The binder covers a largely helical surface of coenzyme PQQ synthesis protein D (PqqD) from Brevibacillus, where nonpolar side chains lie among aspartates and glutamates.

The target sequence is: MMSPYQVNKDIFYDQNAEGIFVLTPEGQTILFEDEVACTLWTHICTKETITLEEMLKEISGKFNVNTENTMITNDIQMFLDELVRHRLLTT

The starting binder, a nanobody, is: EVQLVESGGGVVQPGGSLRLSCAASGFGYDLLNMYWYRQAAGIERELIATIKYSGGTKYVDSVKGRFTISRDNSENTMYLQMNSLRAEDTGLYYCARKRGLASILYYWGQGTLVTVSS

Modelled complex:
Amino acid sequence: MMSPYQVNKDIFYDQNAEGIFVLTPEGQTILFEDEVACTLWTHICTKETITLEEMLKEISGKFNVNTENTMITNDIQMFLDELVRHRLLTT
Amino acid sequence: EVQLVESGGGVVQPGGSLRLSCAASGFGYDLLNMYWYRQAAGIERELIATIKYSGGTKYVDSVKGRFTISRDNSENTMYLQMNSLRAEDTGLYYCARKRGLASILYYWGQGTLVTVSS
């Protein structure tokens, strides 16, 4: 099932040596410290909508990973779900 | 099954050196940061070193210049080279990795004991 996510374009974030700090609409600060998480967030911020399939393609292009690996796929799906929970994405 | 197994601990005199290893198995990719923590008796675990997938490293001030973290992605192994050891470095040393990109939970090894005694 290829349901797109809508990207919240009103999110403040800042990148430093620690990673990417994001201020959520609820006023929480979250940190993306793993390079994969930072890569996904940066790509998401260039888009109006995204899909899981697109995220897997981005990772496979930059990290030389097999996107048929279900552990990676599940991790990325859970990452997107967390972004929805924080209102950084909507479905 | 994901496992992290530390080794290389032992008894050493002040000023000595040890090299710790963390053998990782059972996870299908190695894209996440890996960490070394230590725990002295009666104290909370302390993060002491981080290594990123790309090889970038970070250390707490108390070990900078004395400890070097490294990783061998082809062997799924992380190392901690400890030089100029001091009595306050005594403790149980753990390696750790997040369980996934979205997880607040970590996989932990069993720990390897380092004793620095004069």

All structures are modelled, and each change's effect on binding is computed rather than measured. Each variant is built on and compared with the incumbent, the best design so far, and only improvements are carried forward. Numbering is sequential along each chain, and replacements are always in the binder.

Variant 1 combines G26A and L31K in CDR1 with K98D in CDR3. Gly26 grazes target Met71, Leu31 rests against target Val36 and Val65, and Lys98 forms a salt bridge with target Glu33. Predicted affinity decreases sharply, and no reliable pose emerges. Charge in a nonpolar patch and repulsion from Glu33 are both plausible causes.

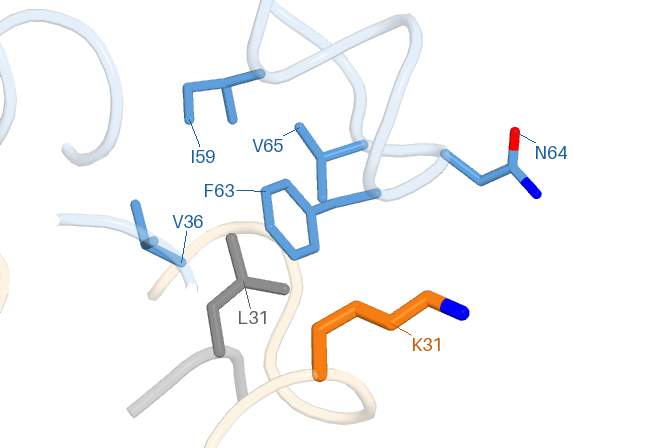
L31K, with the old side chain gray, the new one orange, and target residues including Val36 and Val65 blue. Dashes in these pictures mark polar contacts in a single prediction; only those that persist from model to model count as bonds in the text.

Variant 2 carries L32H, K52H and L101Y. Leu32 contacts target Asp34, Lys52 in CDR2 contacts target Glu35, and Leu101 in CDR3 lies against target Val36, Ala37 and Phe79. It is a far poorer predicted binder. Its placement is uncertain, and no single replacement can be blamed.

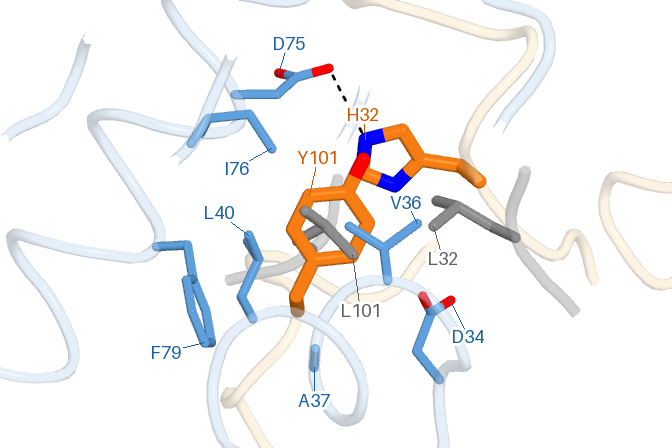
L101Y and L32H near target Asp34, Val36, Ala37 and Phe79.

Variant 3 makes only L32Y, at the leucine touching target Asp34. The replacement is predicted to weaken binding. Without a dependable pose, contacts cannot explain why.

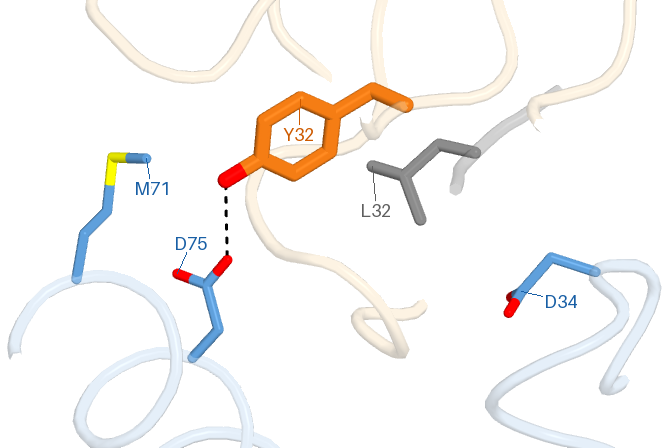
L32Y with target Asp34, Met71 and Asp75.

Variant 4 alters CDR1 through G28S, Y29F and L31V. The Gly28 backbone hydrogen-bonds to target Asn69, Tyr29 lies across target Met71, Ile72 and Asp75 and bonds to the aspartate, and Leu31 touches target Val36 and Val65. Predicted affinity decreases greatly, leaving the pose unresolved. The missing hydroxyl and valine's shorter reach may contribute.

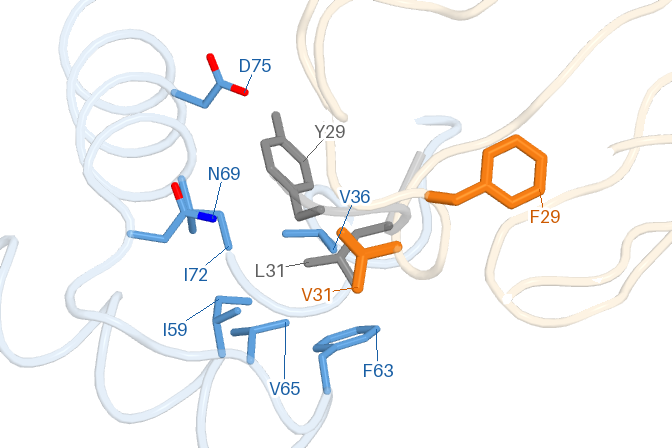
L31V and Y29F, overlaid on the incumbent's pose, near target Val36, Val65, Ile72 and Asp75.

Variant 5 pairs Y29R with Y35F, replacing tyrosines that hydrogen-bond to target Asp75 and Glu33, respectively. The pair is predicted to weaken binding markedly. No convincing complex results, possibly because Phe35 cannot make that bond and Arg29 lacks a ring for packing.

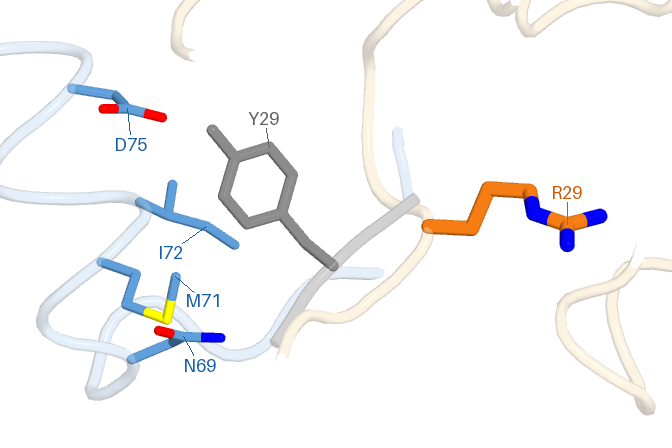
Y29R, overlaid on the incumbent's pose, beside target Met71, Ile72 and Asp75.

Variant 6 introduces Y29F, K98R and L101W, at residues whose target partners include Asp75, Glu33 and Phe79, respectively. It is a poorer predicted binder. Arg98 keeps the salt bridge and Trp101 additionally reaches target Asp34, Leu40, Asp75 and Ile76, but Phe29 makes no lasting contact and binder Gly28 and Leu32 lose their earlier interactions. Losses in CDR1 may outweigh broader packing in CDR3.

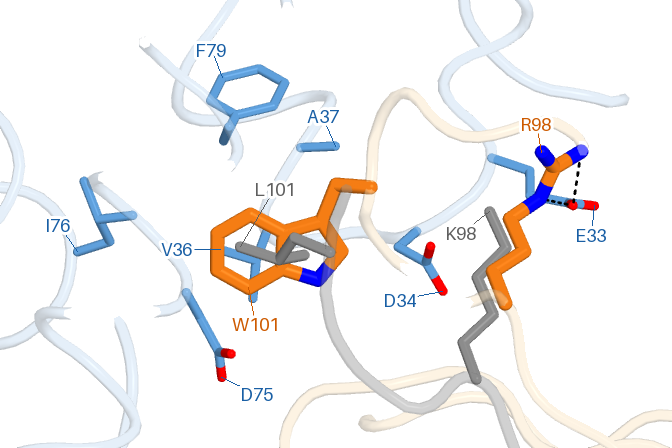
L101W and K98R with target Glu33, Val36, Ile76 and Phe79.

Variant 7 comprises Y29P, G100R and L101Q. Tyr29 bonds to target Asp75, Gly100 only brushes it, and Leu101 covers target Val36, Ala37 and Phe79. Predicted affinity decreases steeply, with no trustworthy pose. Proline may distort CDR1, and polar glutamine probably suits the nonpolar patch poorly.

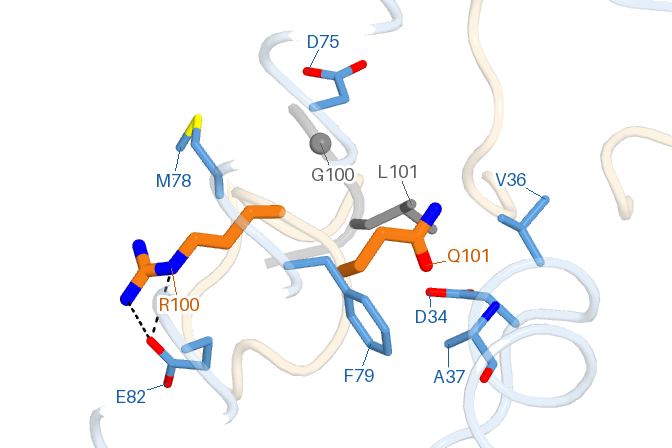
L101Q and G100R near target Val36, Asp75, Phe79 and Glu82.

Variant 8 applies Y35I and G100K, where Tyr35 bonds to target Glu33 and Gly100 skims target Asp75. It is a much poorer predicted binder and cannot be placed reliably. Losing the hydroxyl or glycine's flexibility could be responsible, despite the acid near the added lysine.

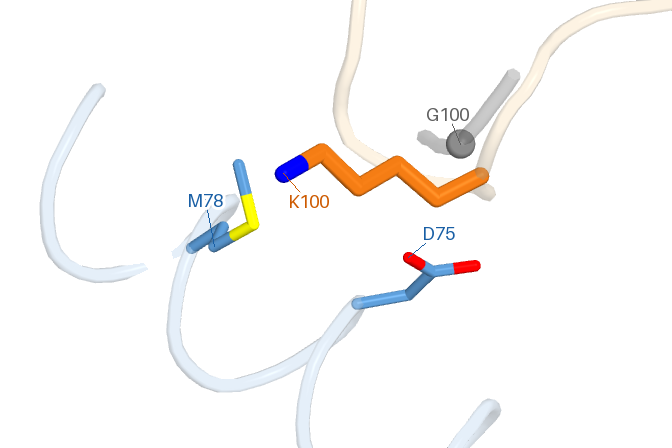
G100K, overlaid on the incumbent's pose, beside target Asp75 and Met78.

Variant 9 joins G28A, Y29F and L101W, at positions touching target Asn69, Asp75 and the Phe79 patch, respectively. Predicted affinity decreases. Ala28 meets target Ile72, Trp101 spreads widely and binder Arg97 pairs with target Asp75, yet Phe29 disengages and binder Leu32 leaves target Asp34. The resemblance to variant 6 casts suspicion on Y29F without isolating it.

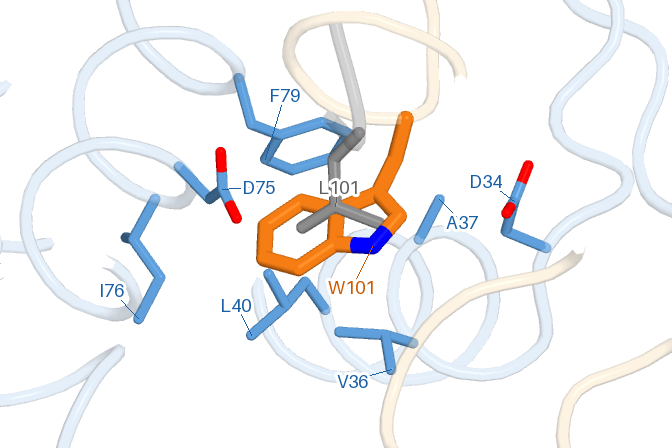
L101W among target Val36, Ala37, Ile76 and Phe79.

Variant 10 makes G28P alone, at the glycine whose backbone bonds to target Asn69. This is predicted to weaken binding severely, and no credible pose remains. Proline lacks an amide hydrogen and restricts the backbone, either of which could upset this loop.

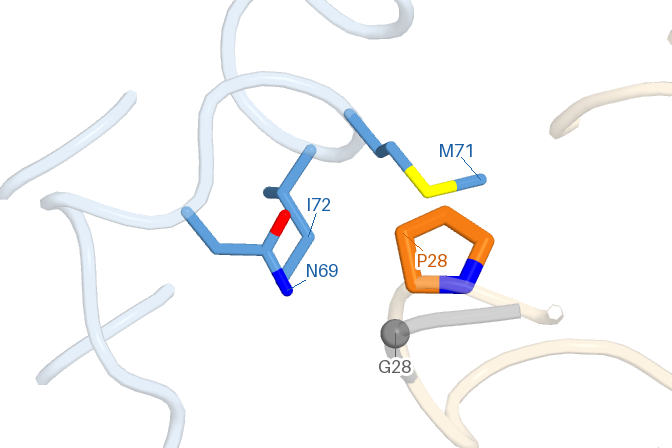
G28P, overlaid on the incumbent's pose, near target Asn69, Met71 and Ile72.

Variant 11 contains L31I, Y35R and S54D. Leu31 touches target Val36 and Val65, Tyr35 bonds to target Glu33, and Ser54 holds target Glu35 through both backbone and hydroxyl. It is a poorer predicted binder. Ile31 retains only Val36, Arg35 forms a salt bridge with Glu33, and Asp54 has no stable partner, plausibly because Glu35 repels it.

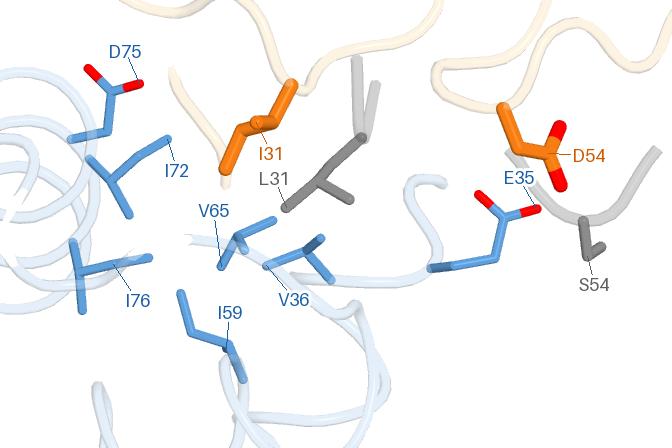
L31I and S54D with target Glu35, Val36 and Val65.

Variant 12 takes L31I by itself, at the contact with target Val36 and Val65. Predicted affinity increases, and this becomes the incumbent. Ile31 keeps both valines and adds target Phe63, binder Tyr53 bonds to the target Asn64 backbone, and binder Lys98 switches from target Glu33 to Asp34. The differently branched side chain apparently fits better here, suggesting that variant 11 suffers from its other replacements.

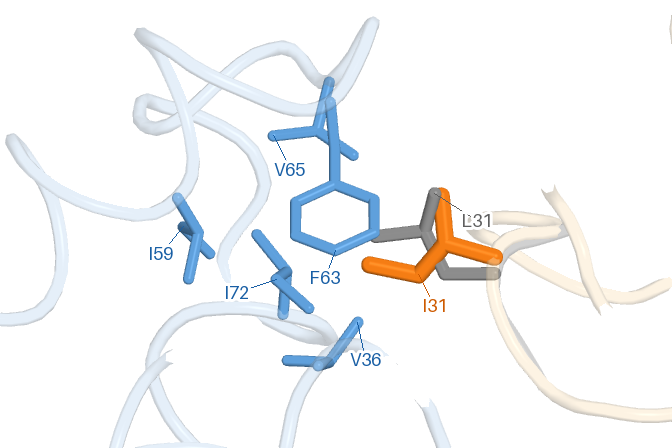
L31I among target Val36, Phe63 and Val65.

Variant 13 makes K52T, at the lysine lying against target Glu35. It is predicted to weaken binding. Thr52 gains a hydrogen bond to Glu35, but binder Tyr53 loses its bonds to target Glu35 and Asn64, and binder Ile31 leaves target Val65. The new bond seems to come at its neighbors' expense.

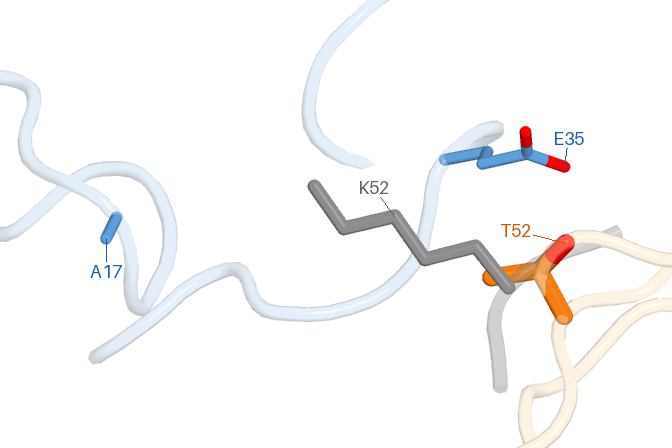
K52T with target Ala17 and Glu35.

Variant 14 makes Y53S in CDR2, where Tyr53 leans on target Phe63 and hydrogen-bonds to target Glu35 and Asn64. Predicted affinity decreases greatly. Ser53 scarcely reaches Glu35, suggesting that the large aromatic side chain seats this loop on the target.

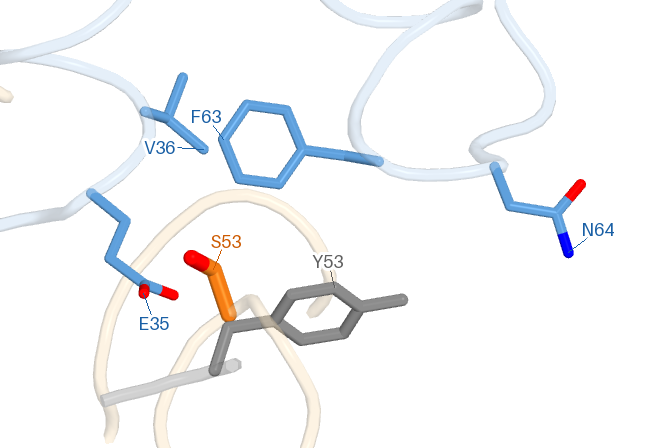
Y53S near target Glu35, Phe63 and Asn64.

Variant 15 combines L32W, L101W and Y106F. Leu32 touches target Asp34, Leu101 covers target Asp34, Val36, Ala37 and Phe79 with a backbone bond to Asp75, and Tyr106 grazes target Glu33. It is a far better predicted binder and becomes the incumbent.

In a shifted pose, Trp32 rests on and hydrogen-bonds to target Asp75, which also engages the binder's Gly28 backbone. Trp101 extends its packing to target Asp75 and Ile76, bonding to Asp34 through its side chain and to Glu82 through its backbone. Phe106 has no consistent contact. Indole, a broad nonpolar ring system with a hydrogen-bond donor, probably suits this hydrophobic patch edged with acids, although the three replacements share the credit.

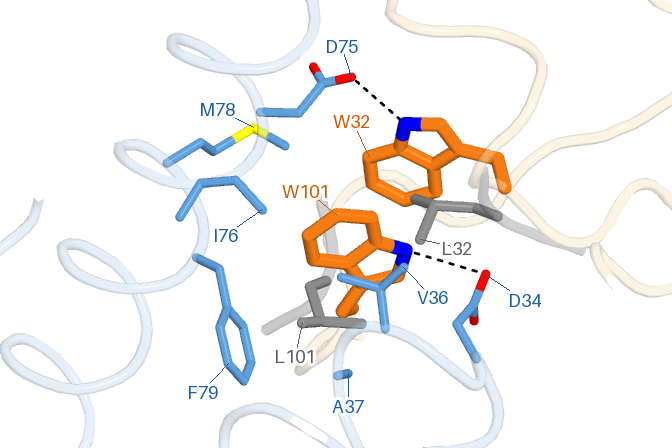
L101W and L32W, with the previous binder overlaid on the new pose, near target Asp34, Asp75, Ile76 and Phe79.

Variant 16 pairs K52H with S54K. Lys52 now only skims target Glu35, while Ser54 hydrogen-bonds to it. The pair is predicted to weaken binding substantially, and the pose is undetermined. A long cation may be no substitute for a small, well-placed hydroxyl, though His52 could also be responsible.

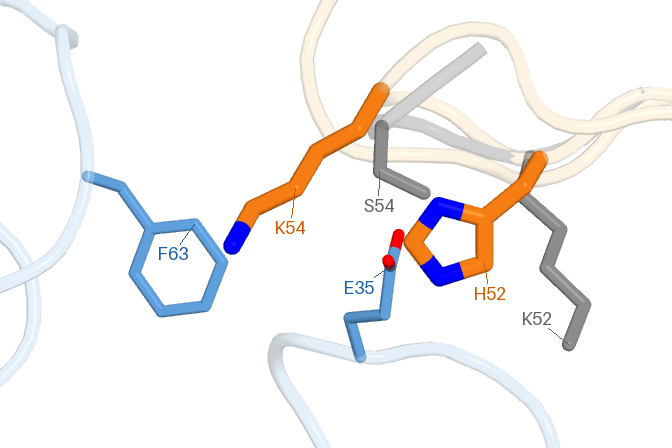
S54K and K52H, overlaid on the incumbent's pose, beside target Glu35 and Phe63.

Variant 17 introduces G26W and W101M. Gly26 brushes target Met71, and Trp101 fills the patch between target Asp34 and Phe79. It is a much poorer predicted binder. Trp26 finds no steady partner, and binder Gly28 loses its bond to target Asp75. Met101 lacks the indole's bond to Asp34 and its reach to Asp75 and Ile76, which likely explains part of the decline.

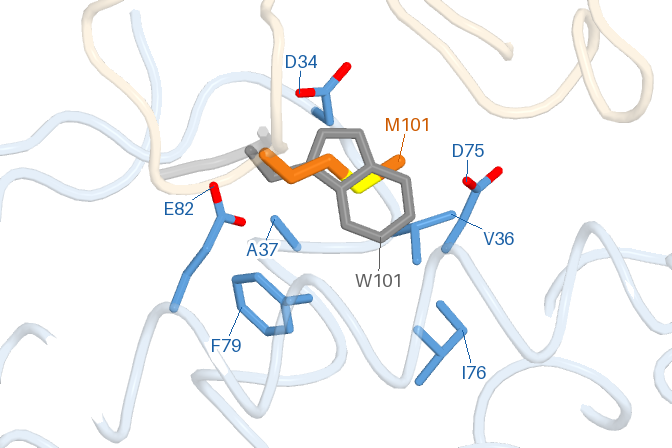
W101M among target Asp34, Asp75, Ile76 and Phe79.

Variant 18 carries W32Y, Y53S and K98R. Trp32 engages target Asp75, Tyr53 contacts target Glu35, Phe63 and Asn64, and Lys98 bonds to Glu33 and the backbone of the target's own Leu31. Predicted affinity decreases. Tyr32, Ser53 and Arg98 all retain acidic partners, but ring packing at positions 32 and 53 disappears, as do the bonds from binder Trp101 to target Asp34 and Glu82. The remaining polar contacts apparently cannot compensate.

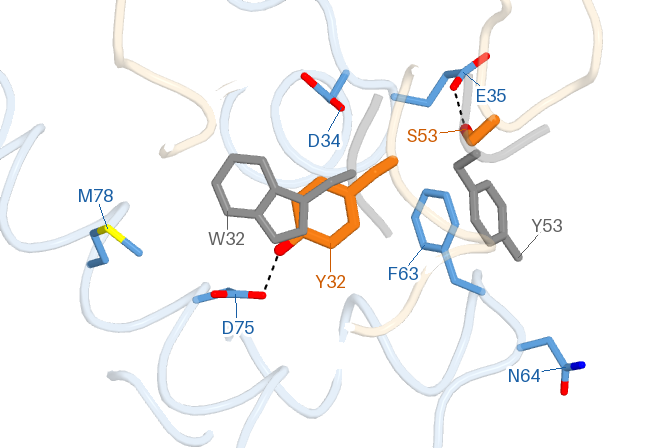
Y53S and W32Y with target Glu35, Phe63 and Asp75.

Variant 19 couples D30S with the reversion I31L. Asp30 has no persistent contact, and Ile31 now touches target Val36 and Ile72. The pair is predicted to strengthen binding and is kept. Ser30 grazes target Val65, while Leu31 spans target Val36, Phe63, Val65 and Ile72. Leucine may fit the shifted pose better, and removing a negative charge near an acidic surface may also help.

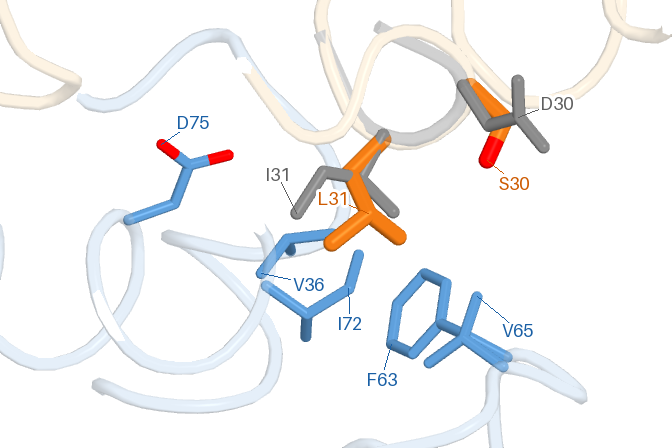
I31L and D30S near target Val36, Phe63, Val65 and Ile72.

Variant 19 is the best design overall and a far better predicted binder than the start, from which it differs by D30S, L32W, L101W and Y106F.

Its sequence is: EVQLVESGGGVVQPGGSLRLSCAASGFGYSLWNMYWYRQAAGIERELIATIKYSGGTKYVDSVKGRFTISRDNSENTMYLQMNSLRAEDTGLYYCARKRGWASILFYWGQGTLVTVSS

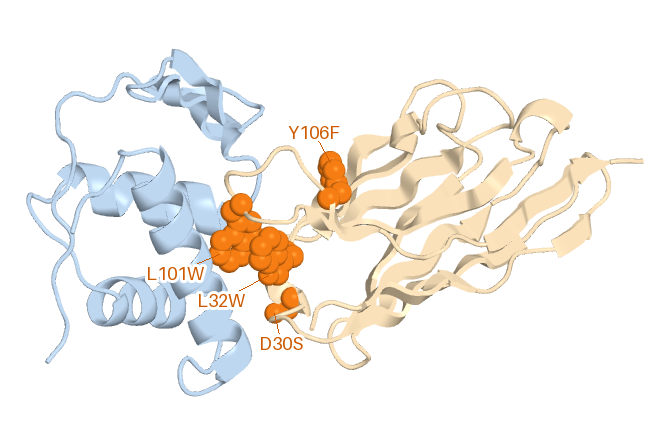
The final complex, with the target pale blue, the binder pale orange, and side chains that differ from the start as orange spheres.

Against this surface, the predictions favor side chains that combine nonpolar packing with hydrogen bonds to acids. Tryptophan is preferred at binder position 101, over target Val36, Ala37, Ile76 and Phe79, together with tryptophan at 32 against target Asp75. Context matters, since both variants combining Trp101 with Phe29 and Leu32 fare worse. Position 31 calls for leucine or isoleucine against target Val36, Phe63 and Val65, with the choice apparently depending on its surroundings. In CDR2, the predictions favor Tyr53 on target Phe63 and a small hydroxyl at 54 for target Glu35. Binder Lys58 and Lys98 pair with target Glu18 and Glu33, while the backbones of binder Gly28, Asn33 and Ala102 bond to target Asp75, Asp34 and Glu82, respectively.

The clearest things to avoid, each tested alone, are proline at binder position 28, tyrosine at 32, threonine at 52 and serine at 53. Combined replacements also argue, less directly, against acids at 54 or 98, charge at 31 and a smaller side chain in place of Trp101. Positive charge is no general remedy for this acidic target, as every variant introducing it at a new position is a poorer predicted binder.